The target was RutC, a bacterial aminoacrylate peracid reductase. Its site was a largely helical surface with adjoining loops, and the binder was an antibody Fv, numbered here sequentially along each chain.

Target sequence: MARPVRVGNLVEVSGTAAADEQGNILGGDDYYEQTKAALRIIGEGLGQLGAFLEHVVRTRVYLRDPGRWEDAGRAHGEVFGQIRPANTIVGVAGFVDPRILVEVEATAVVEES

Starting design: VH: EVQLVESGGGLVQPGGSLRLSCAASEFNLSDYAMSWVRQAPGKGLEWVSVIAVGDTTFYADSVKGRFTISRDSSKNTLYLQMNSLRAEDTAVYYCARLEDGYYFYYWGQGTLVTVSS VL: DIQMTQPPSPLFASVGDRVTITCRASQSVAFYLAWYQQKPGKAPKLLIYKADELASGVPSRFSGSGSETEFTLTISSLQPDDFATYYCQQYLLRPWTFGQGTKVEIK

Predicted starting complex, target first:
């Protein structure tokens, strides 16, 4: 579950894994599918605080294996290809749950159109 | 049993103004993004405007500058103020509640606005 | 703006038929795709969100599939209550846009 925080127009979404409320891993053993699921969860958290994906200015993608960056990058690009937040993809030593391959965090700034 | 009831539609001449209301029940309207969606007779659906949680507003280009979305939490009511109306604004206007800020889960029954000489 | 295209209406079908309605986006909308049903004189009703998730109370004969630019709504066995117009809608980027609708009519 994403845990977003809002202060004024700034919304921060903590590191989000592809996990449901029961702890099941969504997307299996697949970097693309886990990234896609994590981004879905982030989008829901933004919406609950009055932001939309187009308000995202920053993303960070943490990978268990940075050699799989193209799979995670493809999922990221499907969502953010037109929004174009500042993005960082890095490898990490691991996650608390060994089934997690990817975590994503996001920062959004809400502006009126 | 979430309910949304639109009112305020009617016949108006081009250049005129009209205010639509949407009374909400069984939820606090300010806790959700709320939207107006319209449908011209015999045509498809068109998103018009949204007021997000926190009251930031957004408009379709076709209505920007002429329409204003707002809400009154004390009356649990959403509004659409429509100014400088044109024939192409003729439509049934639906009030809708967004789930997670994105998809239109609950809809009112609509109110007809006719803009004609 | 992201254009959503549905095949021209009407689509003629009989009770019991498997009905498939397609929807194409002019650019990727990932899985931010909803399907609505609308009957004459009534408000739209949400059927599917997130491309493939069934809204509460919607019969299991409805299903959604697809991602990115191509999406499909399927009715596995058409019932009399299913003669209606069906709209797809993207909700990735504003302005949120709908397809023009596909009317399912009795053959």
């Amino acid at each position: 579950m994403a845990r977003p925080v809002r202060v004024g127009n700034l919304v921060e979404v903590s590191g989000t894994a592809a996990a449901d409320e029961q702890g099941n891993i969504l997307g299996g053993d697949d970097y693309y599918e886990q990234t896609k699921a994590a981004l879905r969860i982030i989008g829901e958290g933004l919406g609950q605080l009055g932001a939309f994906l187009e308000h995202v200015v920053r993303t960070r993608v943490y990978l268990r294996d940075p050699g799989r960056w193209e799979d995670a990058g493809r999922a990221h690009g499907e969502v953010f290809g037109q929004i174009r937040p500042a993005n960082t993809i890095v490898g990490v030593a691991g996650f608390v749950d060994p089934r997690i391959l990817v975590e994503v965090e996001a920062t959004a700034v809400v502006e009126e159109s | 049993e979430v309910q949304l009831v639109e009112s305020g539609g009617g016949l108006v001449q081009p250049g005129g103004s009209l205010r639509l209301s949407c009374a909400a029940s069984e939820f606090n309207l300010s806790d959700y993004a709320m939207s107006w969606v319209r449908q011209a007779p015999g045509k498809g659906l068109e998103w018009v405007s949204v007021i997000a949680v926190g009251d930031t507003t957004f408009y379709a280009d076709s209505v920007k500058g002429r329409f204003t979305i707002s809400r009154d939490s004390s009356k649990n009511t959403l509004y659409l103020q429509m100014n400088s109306l044109r024939a192409e604004d003729t439509a049934v206007y639906y009030c809708a509640r967004l789930e997670d800020g994105y998809y239109f889960y609950y809809w009112g029954q609509g109110t007809l606005v006719t803009v004609s000489s | 703006d992201i254009q959503m295209t549905q095949p021209p209406s009407p689509l003629f079908a009989s009770v019991g038929d498997r009905v498939t309605i397609t929807c194409r986006a002019s650019q990727s909308v990932a899985f931010y795709l909803a399907w609505y049903q609308q009957k004459p004189g009534k408000a739209p009703k949400l059927l599917i969100y997130k491309a493939d998730e069934l809204a509460s109370g919607v019969p299991s004969r409805f299903s959604g599939s697809g991602s990115e630019t191509e999406f499909t709504l399927t009715i596995s066995s058409l019932q009399p209550d299913d003669f209606a117009t069906y709209y797809c809608q993207q909700y990735l980027l504003r302005p949120w846009t709908f397809g023009q609708g596909t009317k399912v009519e009795i053959k």

All structures and binding effects were computed rather than measured. Each mutant was made from, and compared with, the best design so far, called the incumbent.

Next to the incumbent, the heavy-chain Val53 to Thr mutant was predicted to bind far worse. This CDR-H2 valine had only grazed target Arg6, Gln48, Leu49 and Gly50, yet trading one methyl for a hydroxyl left no reliable model of the complex. Such faint contacts did not explain the loss.

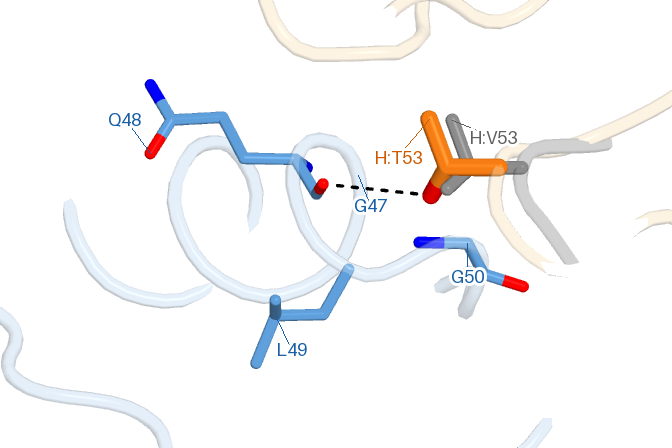
Heavy-chain Val53 to Thr near target Gln48, Leu49 and Gly50, with the old side chain gray, the new one orange and target residues blue. Dashes in these pictures mark polar contacts in a single prediction; the discussion ignores those that don't recur across predictions.

The heavy-chain Ala52 to Ser mutant was expected to bind much less avidly than the incumbent. The CDR-H2 alanine had rested on target Gly50, whereas the serine version could not be placed with confidence. A polar group may have been unwelcome in so close a contact.

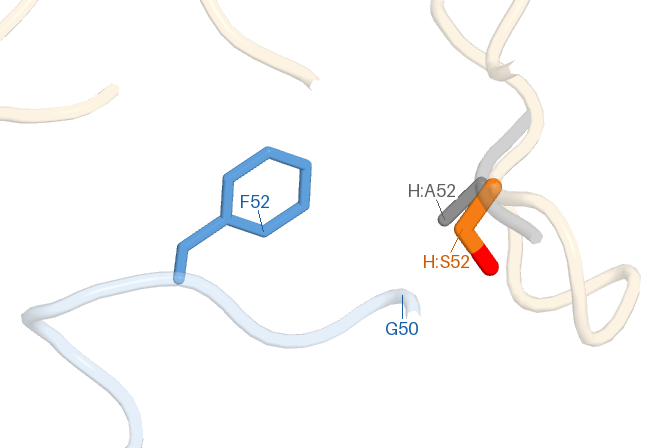
Heavy-chain Ala52 to Ser, laid onto the earlier design's pose, with target Gly50 and Phe52.

For light-chain Phe31 to Leu, the computed call was that binding went sharply down. The CDR-L1 ring had lain against target Lys36 and Arg40, and leucine yielded no dependable binding mode. A flat aromatic face probably suited those long, positively charged side chains better than a branched one.

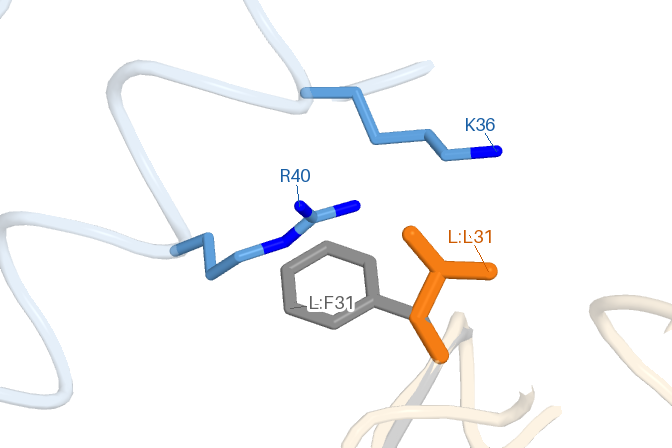
Light-chain Phe31 to Leu, laid onto the earlier design's pose, with target Lys36 and Arg40.

Light-chain Tyr32 to Lys appeared, in the model, to impair binding severely. This CDR-L1 tyrosine had hydrogen-bonded to the backbone of target Leu39 and covered target Leu53 and Val79. With lysine the placement became uncertain, plausibly because a flexible, charged chain was a poor partner for that hydrophobic patch.

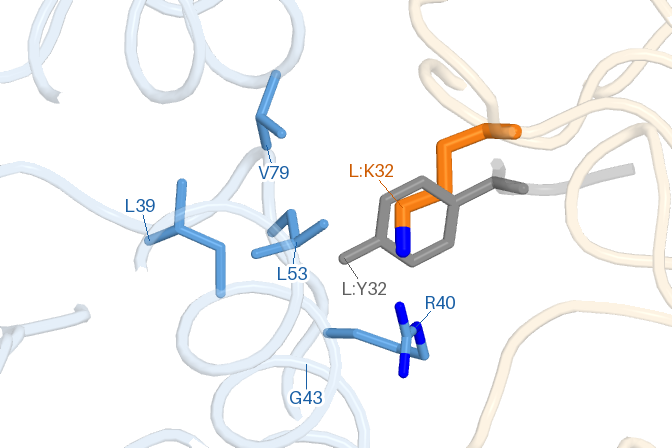
Light-chain Tyr32 to Lys, with target Leu39, Leu53 and Val79.

The heavy-chain Phe58 to Tyr mutant was predicted to show stronger binding than the incumbent. In CDR-H2, phenylalanine had contacted target Phe52, His55, Glu112 and Ser113. Tyrosine kept the first two and added a hydrogen bond to His55, which likely explained the gain. Some contacts elsewhere lapsed, including the light-chain Tyr32 hydrogen bond and a salt bridge from light-chain Glu53 to target Arg40. This mutant became the incumbent.

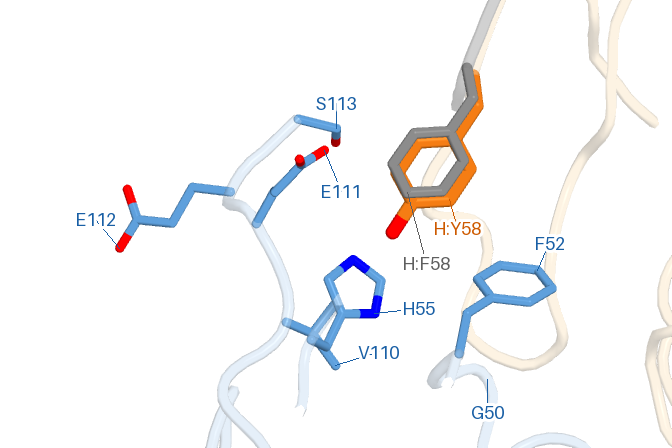
Heavy-chain Phe58 to Tyr, with target Phe52, His55, Glu112 and Ser113.

Next to the incumbent, the heavy-chain Thr56 to Ser mutant was modelled as binding about equally well. The CDR-H2 threonine had leaned on target Val110, which serine only brushed, so its methyl seemed to contribute little. Threonine stayed.

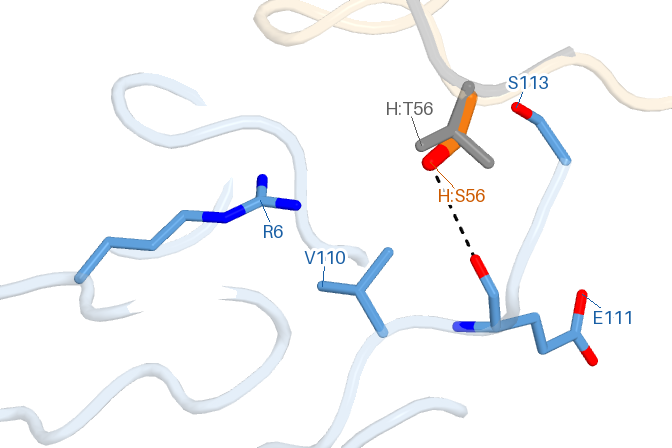
Heavy-chain Thr56 to Ser, with target Val110, Glu111 and Ser113.

The heavy-chain Ala52 to Asn mutant was expected to bind less avidly than the incumbent. Asparagine kept alanine's contacts with target Gly50 and Phe52 and even hydrogen-bonded to the Gly50 backbone. As with serine, the cost of shedding water from a polar group may have outweighed any new bond. Size alone was no explanation, since the smaller serine had fared worse.

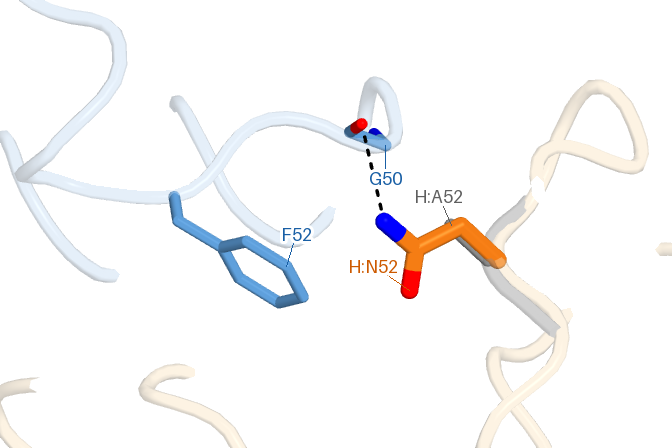
Heavy-chain Ala52 to Asn, with target Gly50 and Phe52.

For heavy-chain Tyr102 to Arg, the computed call was a steep fall in binding. This CDR-H3 tyrosine had sat against target Gly43 and Phe52 and hydrogen-bonded to the backbone of target Leu53. Arginine merely touched Leu53, and light-chain Ser28 lost its hydrogen bond to the backbone of target Glu78. The largely nonpolar spot seemed ill suited to a charge.

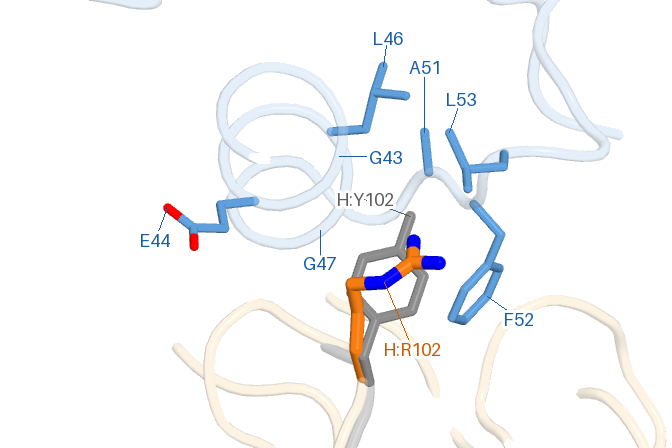
Heavy-chain Tyr102 to Arg, with target Gly43, Phe52 and Leu53.

Heavy-chain Tyr102 to Ala appeared to impair predicted binding. Alanine made no lasting contact with the target, giving up both the ring's packing and its hydrogen bond. The loss was smaller than with arginine, suggesting that an empty space cost less here than a misplaced charge.

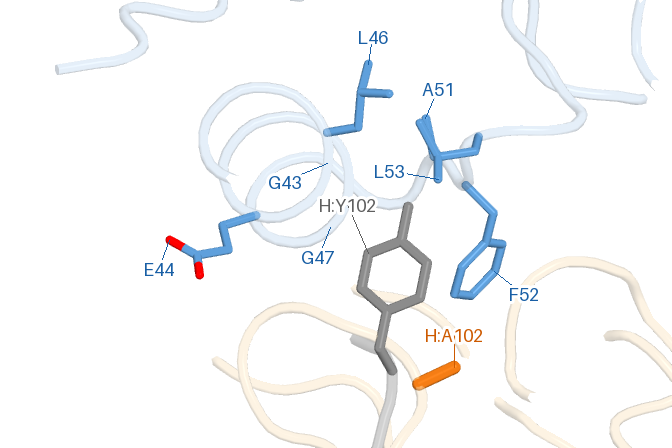
Heavy-chain Tyr102 to Ala, with target Gly43, Phe52 and Leu53.

The light-chain Arg94 to Lys mutant was forecast to show stronger binding than the incumbent. In CDR-L3, arginine had met target Glu54 through packing, a salt bridge and a backbone hydrogen bond. Lysine preserved these and also lay against target Phe52, perhaps because its slimmer tip fitted more easily. Elsewhere, heavy-chain Thr56 regained contact with target Glu112, while light-chain Lys50 left target Arg40. The substitution was carried forward.

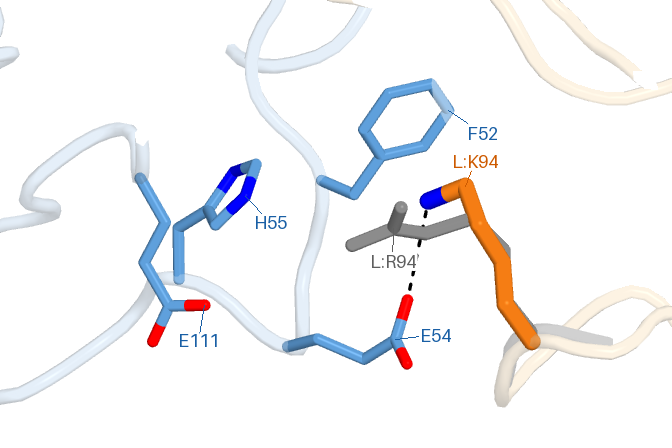
Light-chain Arg94 to Lys, with target Phe52 and Glu54.

Next to the incumbent, the light-chain Lys94 to Ile mutant was predicted to bind far worse. Isoleucine still touched target Phe52 and Glu54 and kept the backbone hydrogen bond, but could not form the salt bridge. Although other contacts also shifted, the comparison with arginine and lysine pointed to positive charge as the key requirement.

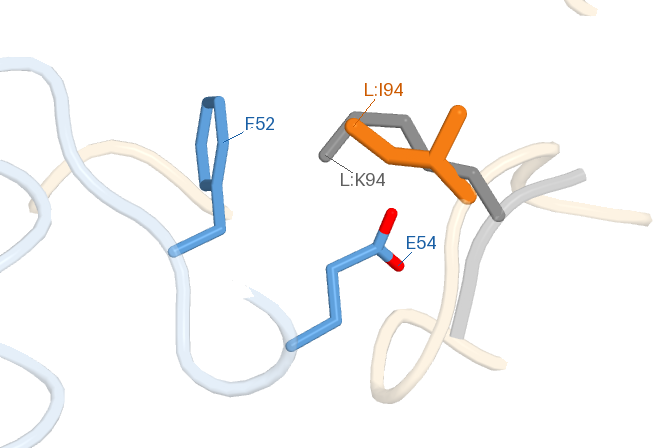
Light-chain Lys94 to Ile, with target Phe52 and Glu54.

The heavy-chain Thr56 to Val mutant was expected to bind less avidly than the incumbent. Threonine had contacted target Val110 and Glu112; valine met Glu111 and Ser113 instead, and neighboring heavy-chain Thr57 lost its hydrogen bonds to target Ser113. Since serine had been tolerated, the hydroxyl probably mattered more than the branching beside this polar tail.

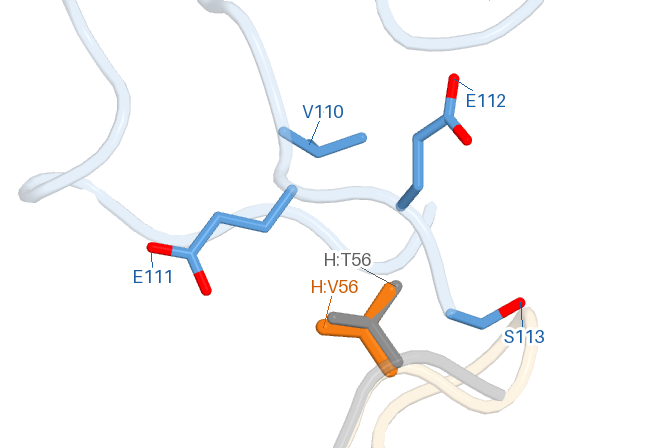
Heavy-chain Thr56 to Val, with target Val110, Glu111, Glu112 and Ser113.

For light-chain Trp96 to Val, the computed call was that binding dropped heavily. The CDR-L3 tryptophan had pressed against target Phe52, and the valine version gave no trustworthy complex. Valine was presumably too short to replace that aromatic contact, and may also have supported the neighboring loops less well.

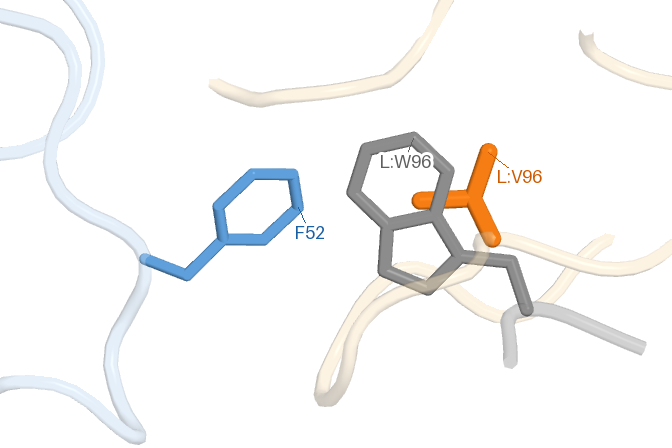
Light-chain Trp96 to Val, with target Phe52.

Light-chain Lys50 to Tyr appeared, in the model, to improve binding greatly. The CDR-L2 lysine had formed a salt bridge with target Glu44. Tyrosine hydrogen-bonded to that glutamate and packed against both it and target Arg40, where a neutral ring probably sat more comfortably than another positive charge. CDR-H3 adjusted too: heavy-chain Asp100 no longer held its charge close to Glu44, and heavy-chain Tyr102 shifted from target Gly43 and Leu53 to Gly47 and the Ala51 backbone. This mutant became the incumbent.

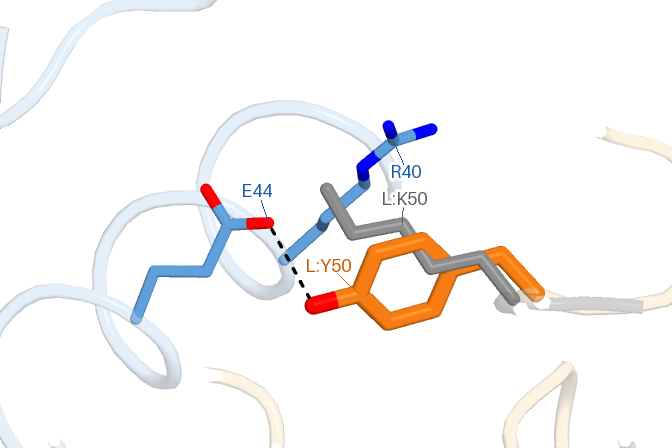
Light-chain Lys50 to Tyr, with target Arg40 and Glu44.

The heavy-chain Thr57 to Ser mutant was predicted to show binding about on par with the incumbent. By then this CDR-H2 threonine only skimmed target Glu112 and Ser113, and serine skimmed Ser113 alone. Light-chain Lys94 lost its contact with target Phe52 at no evident cost, leaving that contact's importance in doubt. Threonine stayed.

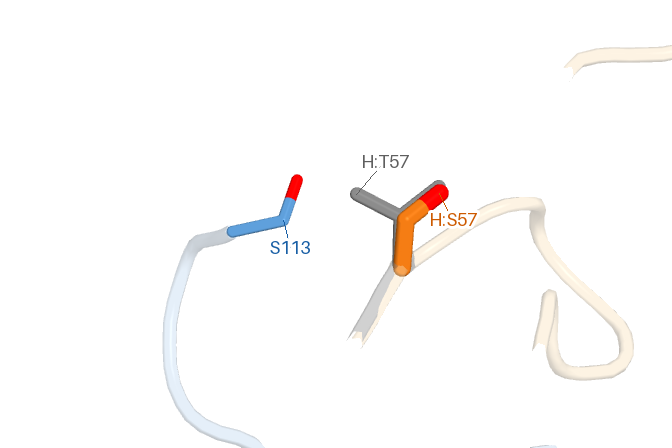
Heavy-chain Thr57 to Ser, with target Ser113.

The best design overall combined heavy-chain Phe58 to Tyr, light-chain Arg94 to Lys and light-chain Lys50 to Tyr. It was predicted to bind far better than the start, with a confidently modelled interface.

Final design: VH: EVQLVESGGGLVQPGGSLRLSCAASEFNLSDYAMSWVRQAPGKGLEWVSVIAVGDTTYYADSVKGRFTISRDSSKNTLYLQMNSLRAEDTAVYYCARLEDGYYFYYWGQGTLVTVSS VL: DIQMTQPPSPLFASVGDRVTITCRASQSVAFYLAWYQQKPGKAPKLLIYYADELASGVPSRFSGSGSETEFTLTISSLQPDDFATYYCQQYLLKPWTFGQGTKVEIK

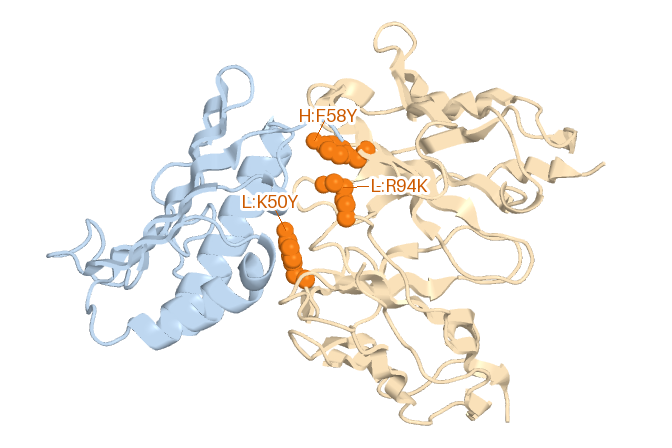
The whole final complex, with the target pale blue, the binder pale orange and side chains that differ from the start as orange spheres.

The predictions favored an interface carried by aromatic side chains. Heavy-chain Tyr58, heavy-chain Tyr102 and light-chain Trp96 gathered around target Phe52, with Tyr58 also hydrogen-bonding to target His55. Light-chain Phe31 and Tyr32 covered target Lys36, Arg40, Leu53 and Val79, and light-chain Tyr50 spanned target Arg40 and Glu44. Target Glu54 called for a positive charge at light-chain position 94, preferably lysine. In the heavy chain, the models preferred small, nonpolar Ala52 and Val53 by the target's Gly50 loop and a hydroxyl at position 56, while position 57 accepted threonine or serine.

The predictions argued against replacing the rings with smaller or charged side chains, adding polar groups at heavy-chain positions 52 and 53, and putting a purely hydrophobic residue at heavy-chain position 56 or light-chain position 94.